# Designing a nanobody against RQC P-site tRNA stabilizing factor

The target is RQC P-site tRNA stabilizing factor from Oscillospiraceae, or possibly one domain of it.

Target sequence: MRLDKYLKVSRIIKRRTVANEVCDAGKAVVNGKVARASYDVKVGDVVELNFESRSVKFRVDKVVETIRKEDVSSMYTPL

Starting nanobody, numbered sequentially along the chain: QVQLVESGGGMVQPGGSLRLSCAASGFTFSDYDMSWVRRAPGKGPEWVSDIEPDGSTTYYADSVKGRFTISRDNAKNTLYLQMNSLKPEDTALYYCVKEPMISLLGLYSWGQGTQVTVSS

Predicted structure:
Amino acid sequence: MRLDKYLKVSRIIKRRTVANEVCDAGKAVVNGKVARASYDVKVGDVVELNFESRSVKFRVDKVVETIRKEDVSSMYTPL
Amino acid sequence: QVQLVESGGGMVQPGGSLRLSCAASGFTFSDYDMSWVRRAPGKGPEWVSDIEPDGSTTYYADSVKGRFTISRDNAKNTLYLQMNSLKPEDTALYYCVKEPMISLLGLYSWGQGTQVTVSS
């Protein structure tokens, strides 16, 4: 699954276009390496999103195409 | 400055209906997911419903599914919750919540809440 799609499905980023822009601006780091929106996400990946004032970091726990809104927190663990 | 002002709460008998409104200002309303969260006496917050920016996709907690309907009017910057078939366990302070674009940044904005009381 593309990284930008994963961010949208997991609702970490609420809009797919924003997820795409974050990735292609070089703000997404996966396992220590900058990743583009097209990066193929895998379970166990450690993802960091870097913004000017803050960073957020999480581990990928589940990669699924659809999920109930109430269950999206099962897709990742904040670090 | 983000402002969210809920209204439409009150007392109602079991089986009754109420419609909650939330007037939003201080941000581009149509760009953001919006939600309703409730807090029953002595309990922590419980997510009720969520709606995507264009209003076309909605989500509900199992406890309210089929009884509550979330909607939005982006031209009026207003979020709604239609509550039907109300039960005593729906008694709570209901909050309008602006969700952040990036959830893990934790930048949620909450209204002051409107009280809903369901009692016979």

Every structure and outcome here comes from computation, so the labels reflect predictions and not measured affinities.

1. What does P100A do in the nanobody's CDR3 loop? Prediction: the effect is negative. Proline and alanine both only graze target K14, so the contacts do not explain the result. Proline's rigid ring may help hold the loop in shape.

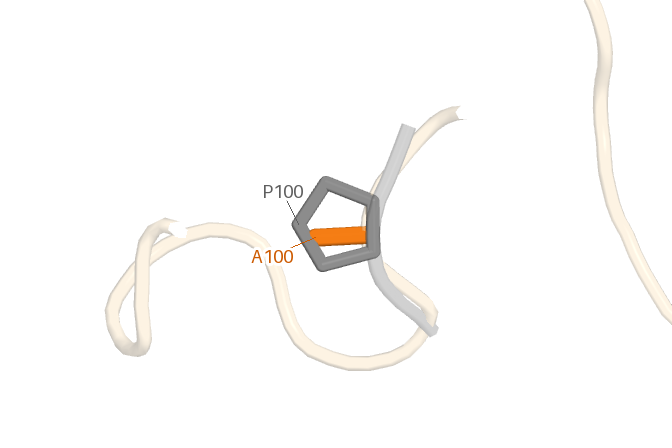
P100A is shown with the old side chain in gray and the new one in orange; target residues, blue in close-ups, are too distant to appear. In every panel, a dashed line is a polar contact in that particular model; the text follows the consensus of the predictions, so the two can differ.

2. How does E52W in CDR2 fare? Prediction: negative against the starting design. Tryptophan rests against target K8, but gives up the salt bridge that glutamate makes with it. The charge pair is probably worth more than the added surface.

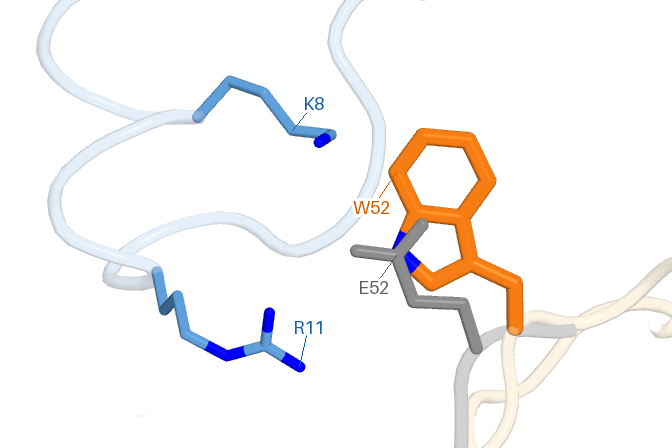
E52W is shown with target K8 and R11.

3. What about I102F in CDR3? Prediction: the effect is negative. Isoleucine contacts target F51, while phenylalanine also reaches I13, V18 and V22, and binder E99 gains a salt bridge to target K69. These gains do not account for the decline, though the site may prefer isoleucine's shape.

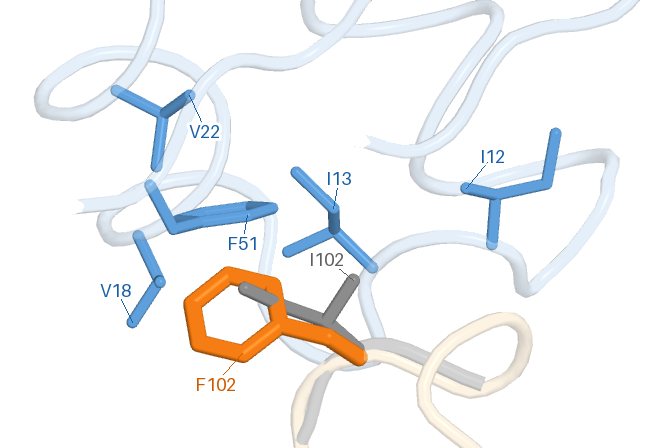
I102F is shown with target I12, I13, V18, V22 and F51.

4. What follows from E99N in CDR3? Prediction: a negative effect. Glutamate forms a salt bridge with target K14, whereas the shorter, neutral asparagine makes no lasting contact with the target. It may simply fall short of the lysine.

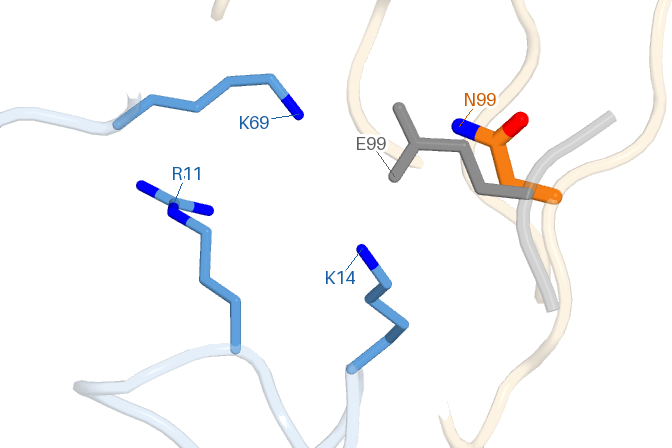
E99N is shown with target R11, K14 and K69.

5. How do D33W in CDR1 and M101E in CDR3 perform together? Prediction: the effect is positive, and this mutant becomes the best design so far. W33 keeps the contact with target K14, adds a hydrogen bond to its backbone and lies against target R11. E101 retains methionine's contacts with target K14, R15 and V18, adding a salt bridge to R15 and hydrogen bonds to the K14 and R15 backbone. Nearby, binder P53 meets target R15, while binder D50 and Y59 stop packing against target K69. Both mutations plausibly suit this basic loop, but this mutant cannot separate their contributions.

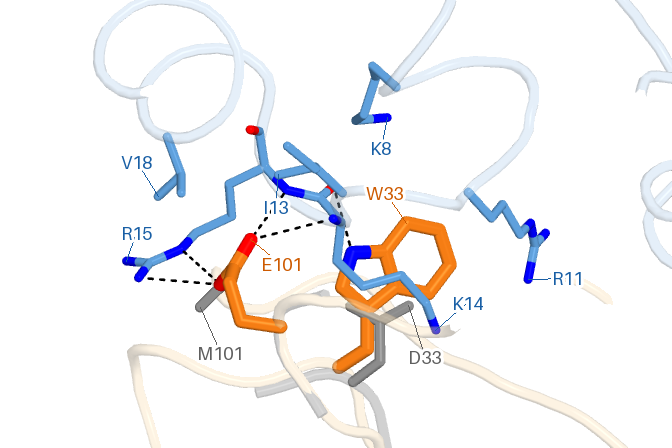
D33W and M101E are shown with target residues including R11, K14, R15 and V18.

6. What happens with D31R in CDR1? Prediction: negative relative to the best design so far. Aspartate's salt bridge with target R15 gives way to two positive charges side by side, which probably repel. Binder E99 gains packing against target K14, apparently too little to compensate.

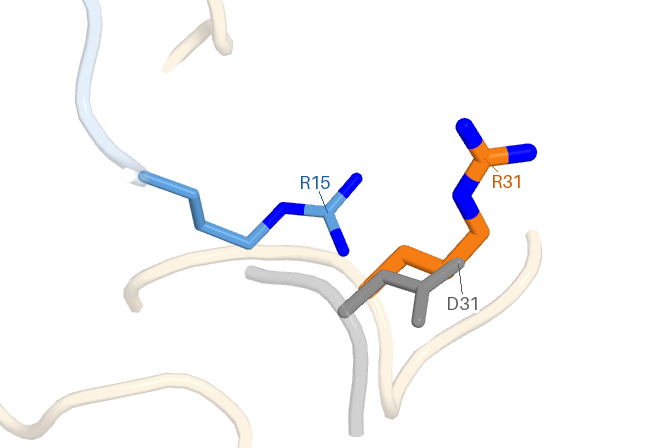
D31R is shown with target R15.

7. What does S103P do in CDR3? Prediction: the effect is positive, so the mutation is carried forward. Serine touches target I12 and hydrogen bonds to the backbone of R11 and I12. Proline trades these for packing against target K14, and binder I102 and L104 lose contact with target I13 and I12, respectively. The contacts alone do not explain the gain; proline may stiffen the loop in a useful shape.

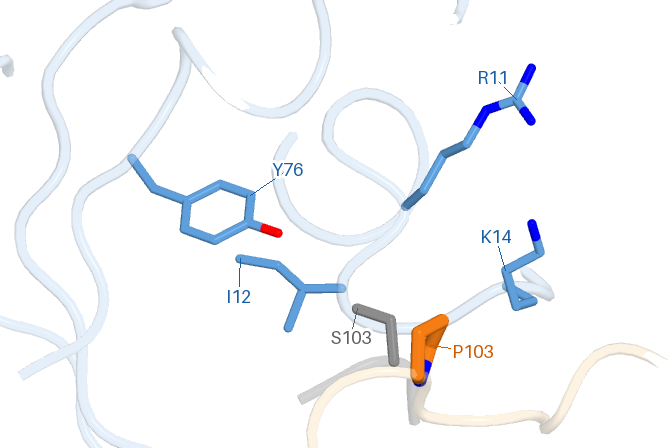
S103P is shown with target R11, I12, K14 and Y76.

8. What if D31Q in CDR1 is paired with L105D in CDR3? Prediction: strongly negative. Q31 keeps a backbone hydrogen bond to target R15 but loses the salt bridge and packing. D105 gains a salt bridge with target R54 but abandons target F51 and V56, and the backbone hydrogen bond to R54 now comes from binder L104. The lost charge pair, the lost hydrophobic contact or both could be responsible.

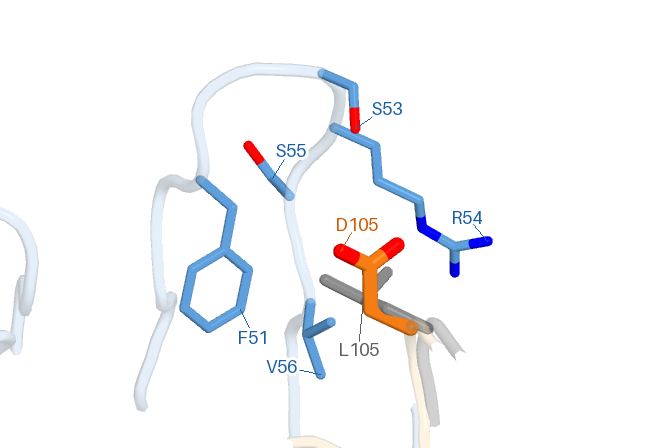
L105D is shown with target residues including F51, R54 and V56.

9. How does CDR3 respond to I102L with L104W? Prediction: a large negative effect. Beforehand, I102 touches target F51 and L104 touches target V56. Afterward, the nanobody cannot be placed reliably on the target. A poor fit against this hydrophobic patch is possible, but neither mutation can be singled out.

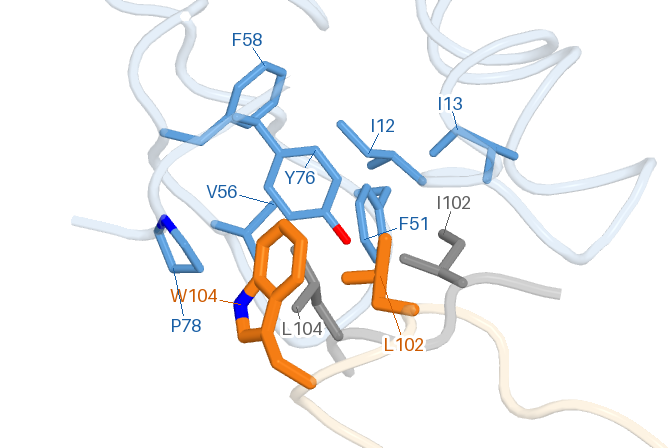
I102L and L104W are shown with target residues including I12, F51, V56 and Y76.

10. What comes of L107P in CDR3? Prediction: positive, and the mutation joins the best design so far. Neither leucine nor proline stays in contact with the target, so the contacts offer no explanation. An indirect effect on the loop's shape or flexibility is plausible.

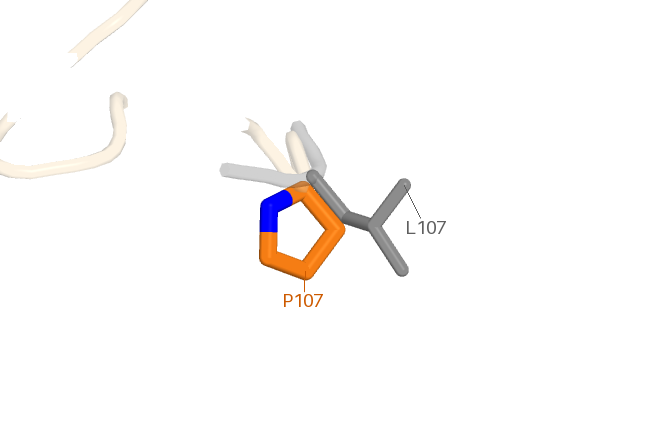
L107P is shown with no target residue near enough to draw.

11. What does I102H do in CDR3? Prediction: the effect is strongly negative. Isoleucine sits against target F51, while the histidine mutant yields no dependable model of the complex. Taken with I102F, this suggests that a branched aliphatic side chain fits here better than a ring.

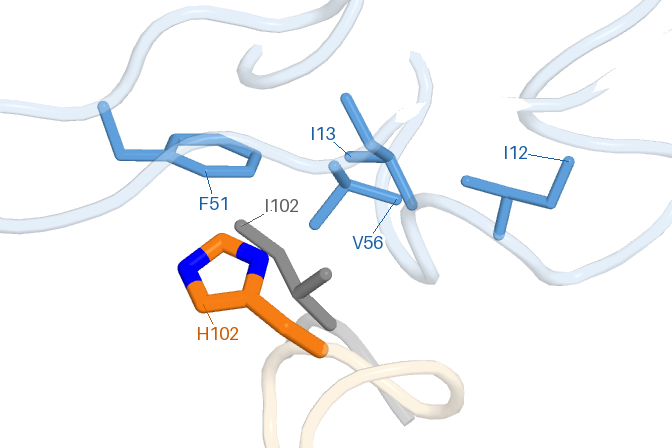
I102H is shown with target I12, I13, F51 and V56.

12. How does E52Q in CDR2 compare? Prediction: negative by a wide margin. Glutamine is about the size of glutamate but uncharged, and the salt bridge with target K8 dwindles to a glancing touch. As with E52W, the missing charge is the likely cause.

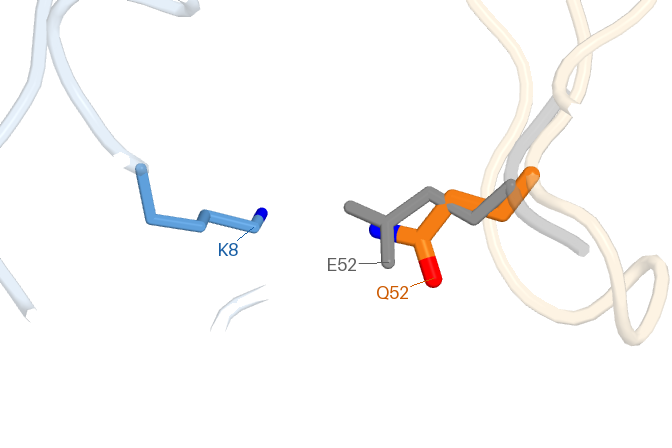
E52Q is shown with target K8.

13. What about P103F in CDR3? Prediction: strongly negative. In the best design so far, proline nestles against target R11 and K14. With phenylalanine, the nanobody's placement is too uncertain to read contacts from. Extra bulk or the loss of proline's backbone constraint could be to blame.

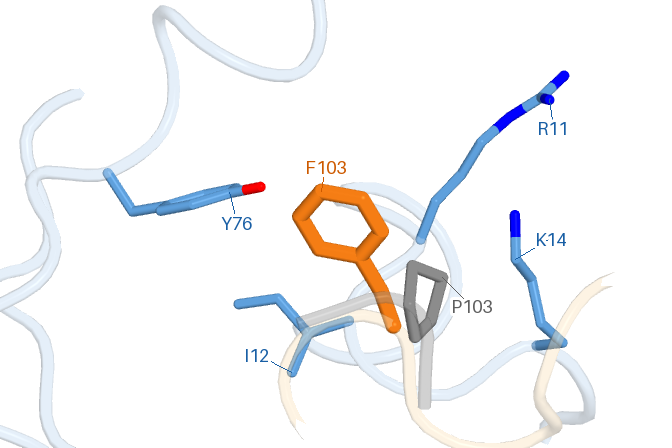
P103F is shown with target R11, I12, K14 and Y76.

14. What happens with E99Q in CDR3? Prediction: the effect is roughly neutral, and the best design so far keeps E99. A hydrogen bond to target K14 replaces the salt bridge. Since the shorter asparagine loses this contact in an earlier design, reach may matter more than charge here.

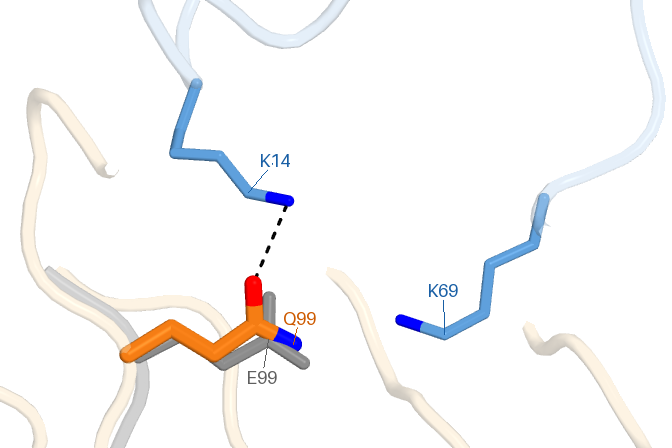
E99Q is shown with target K14 and K69.

15. How do E99G and L105T, both in CDR3, fare together? Prediction: the effect is large and negative. The mutations remove the side chain that pairs with target K14 and shrink the one that covers target F51, R54 and V56. No trustworthy arrangement of the complex emerges, and either loss could contribute.

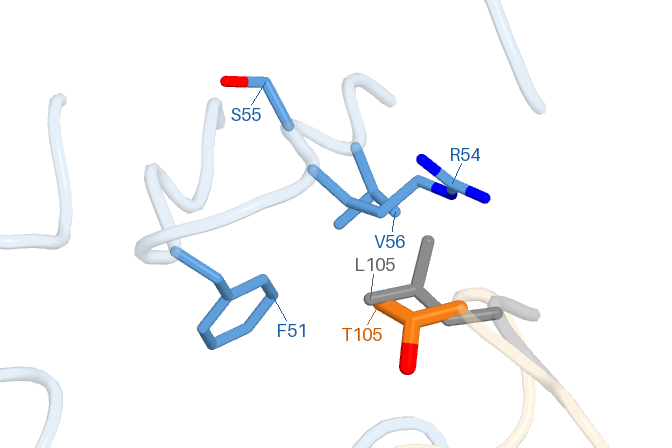
L105T is shown with target F51, R54, S55 and V56.

16. What if W33D restores the original CDR1 residue? Prediction: strongly negative. Aspartate forms a salt bridge with target K14, but loses tryptophan's hydrogen bond to the K14 backbone and its contact with target R11. Binder D31 and P53 each lose an interaction with target R15, and binder D62 loses its salt bridge to target R68, although binder D50 and Y59 regain packing on target K69. This reversion isolates W33, whose broad ring seems more useful here than another charge pair.

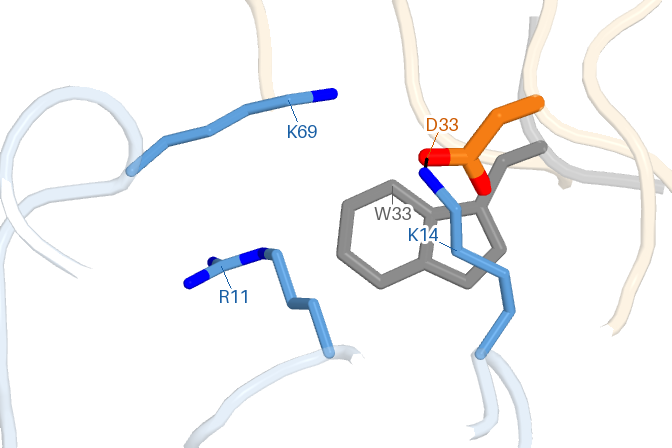
W33D is shown with target R11, K14 and K69.

17. What does E101S do in CDR3? Prediction: it has a large negative effect. Serine keeps the backbone pairing with target K14 and the contact with target V18. Gone are the salt bridge and packing with target R15, along with the side chain's hydrogen bonds to the target backbone. Other contacts shift too: binder Y59 and I102 gain some, while P53, D62 and L104 lose some. Glutamate's length and charge together appear to anchor CDR3.

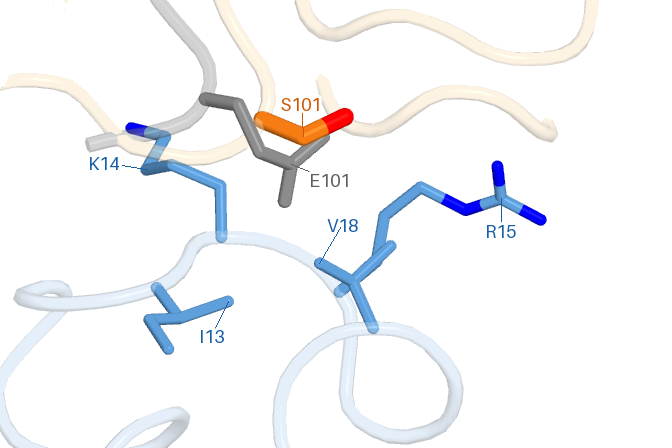
E101S is shown with target I13, K14, R15 and V18.

The best design overall is mutant 10, which carries D33W, M101E, S103P and L107P. Their combined predicted effect is strongly positive relative to the start, and the interface is modelled with confidence.

Final sequence: QVQLVESGGGMVQPGGSLRLSCAASGFTFSDYWMSWVRRAPGKGPEWVSDIEPDGSTTYYADSVKGRFTISRDNAKNTLYLQMNSLKPEDTALYYCVKEPEIPLLGPYSWGQGTQVTVSS

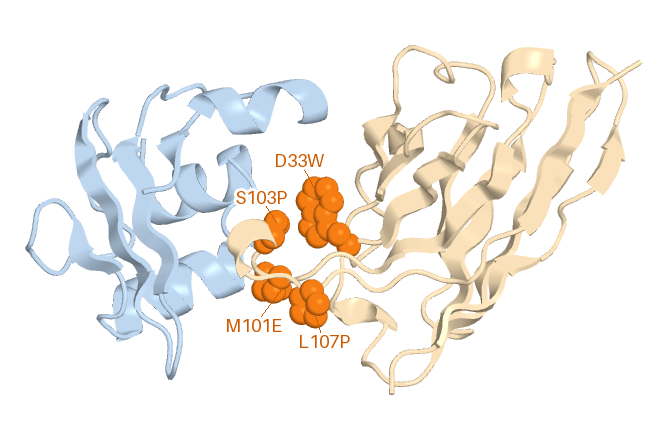
The final complex is shown with the target in pale blue, the nanobody in pale orange and the side chains changed by D33W, M101E, S103P and L107P as orange spheres.

For this target, the predictions favor acidic side chains placed against particular basic residues: binder E52 at target K8, and binder D31 and E101 at target R15. Binder position 99 seems to need a polar side chain long enough to reach target K14, either glutamate or glutamine. At binder position 33, they prefer tryptophan lying against target R11 and K14 to another acid. Binder W47, D50 and D62 add modelled contacts around target R68 and K69, though no mutant tests them.

The predictions also favor aliphatic residues, binder I102, L104 and L105, against the hydrophobic patch of target F51, V56 and Y76, with the evidence for 104 and 105 coming only from double mutants. Prolines are preferred at binder positions 100, 103 and 107, possibly because they shape CDR3. The changes to avoid, as modelled, are removing the charges that face target K8 and R15, shortening binder residue 99 or 101, and putting aromatic rings at binder position 102 or 103.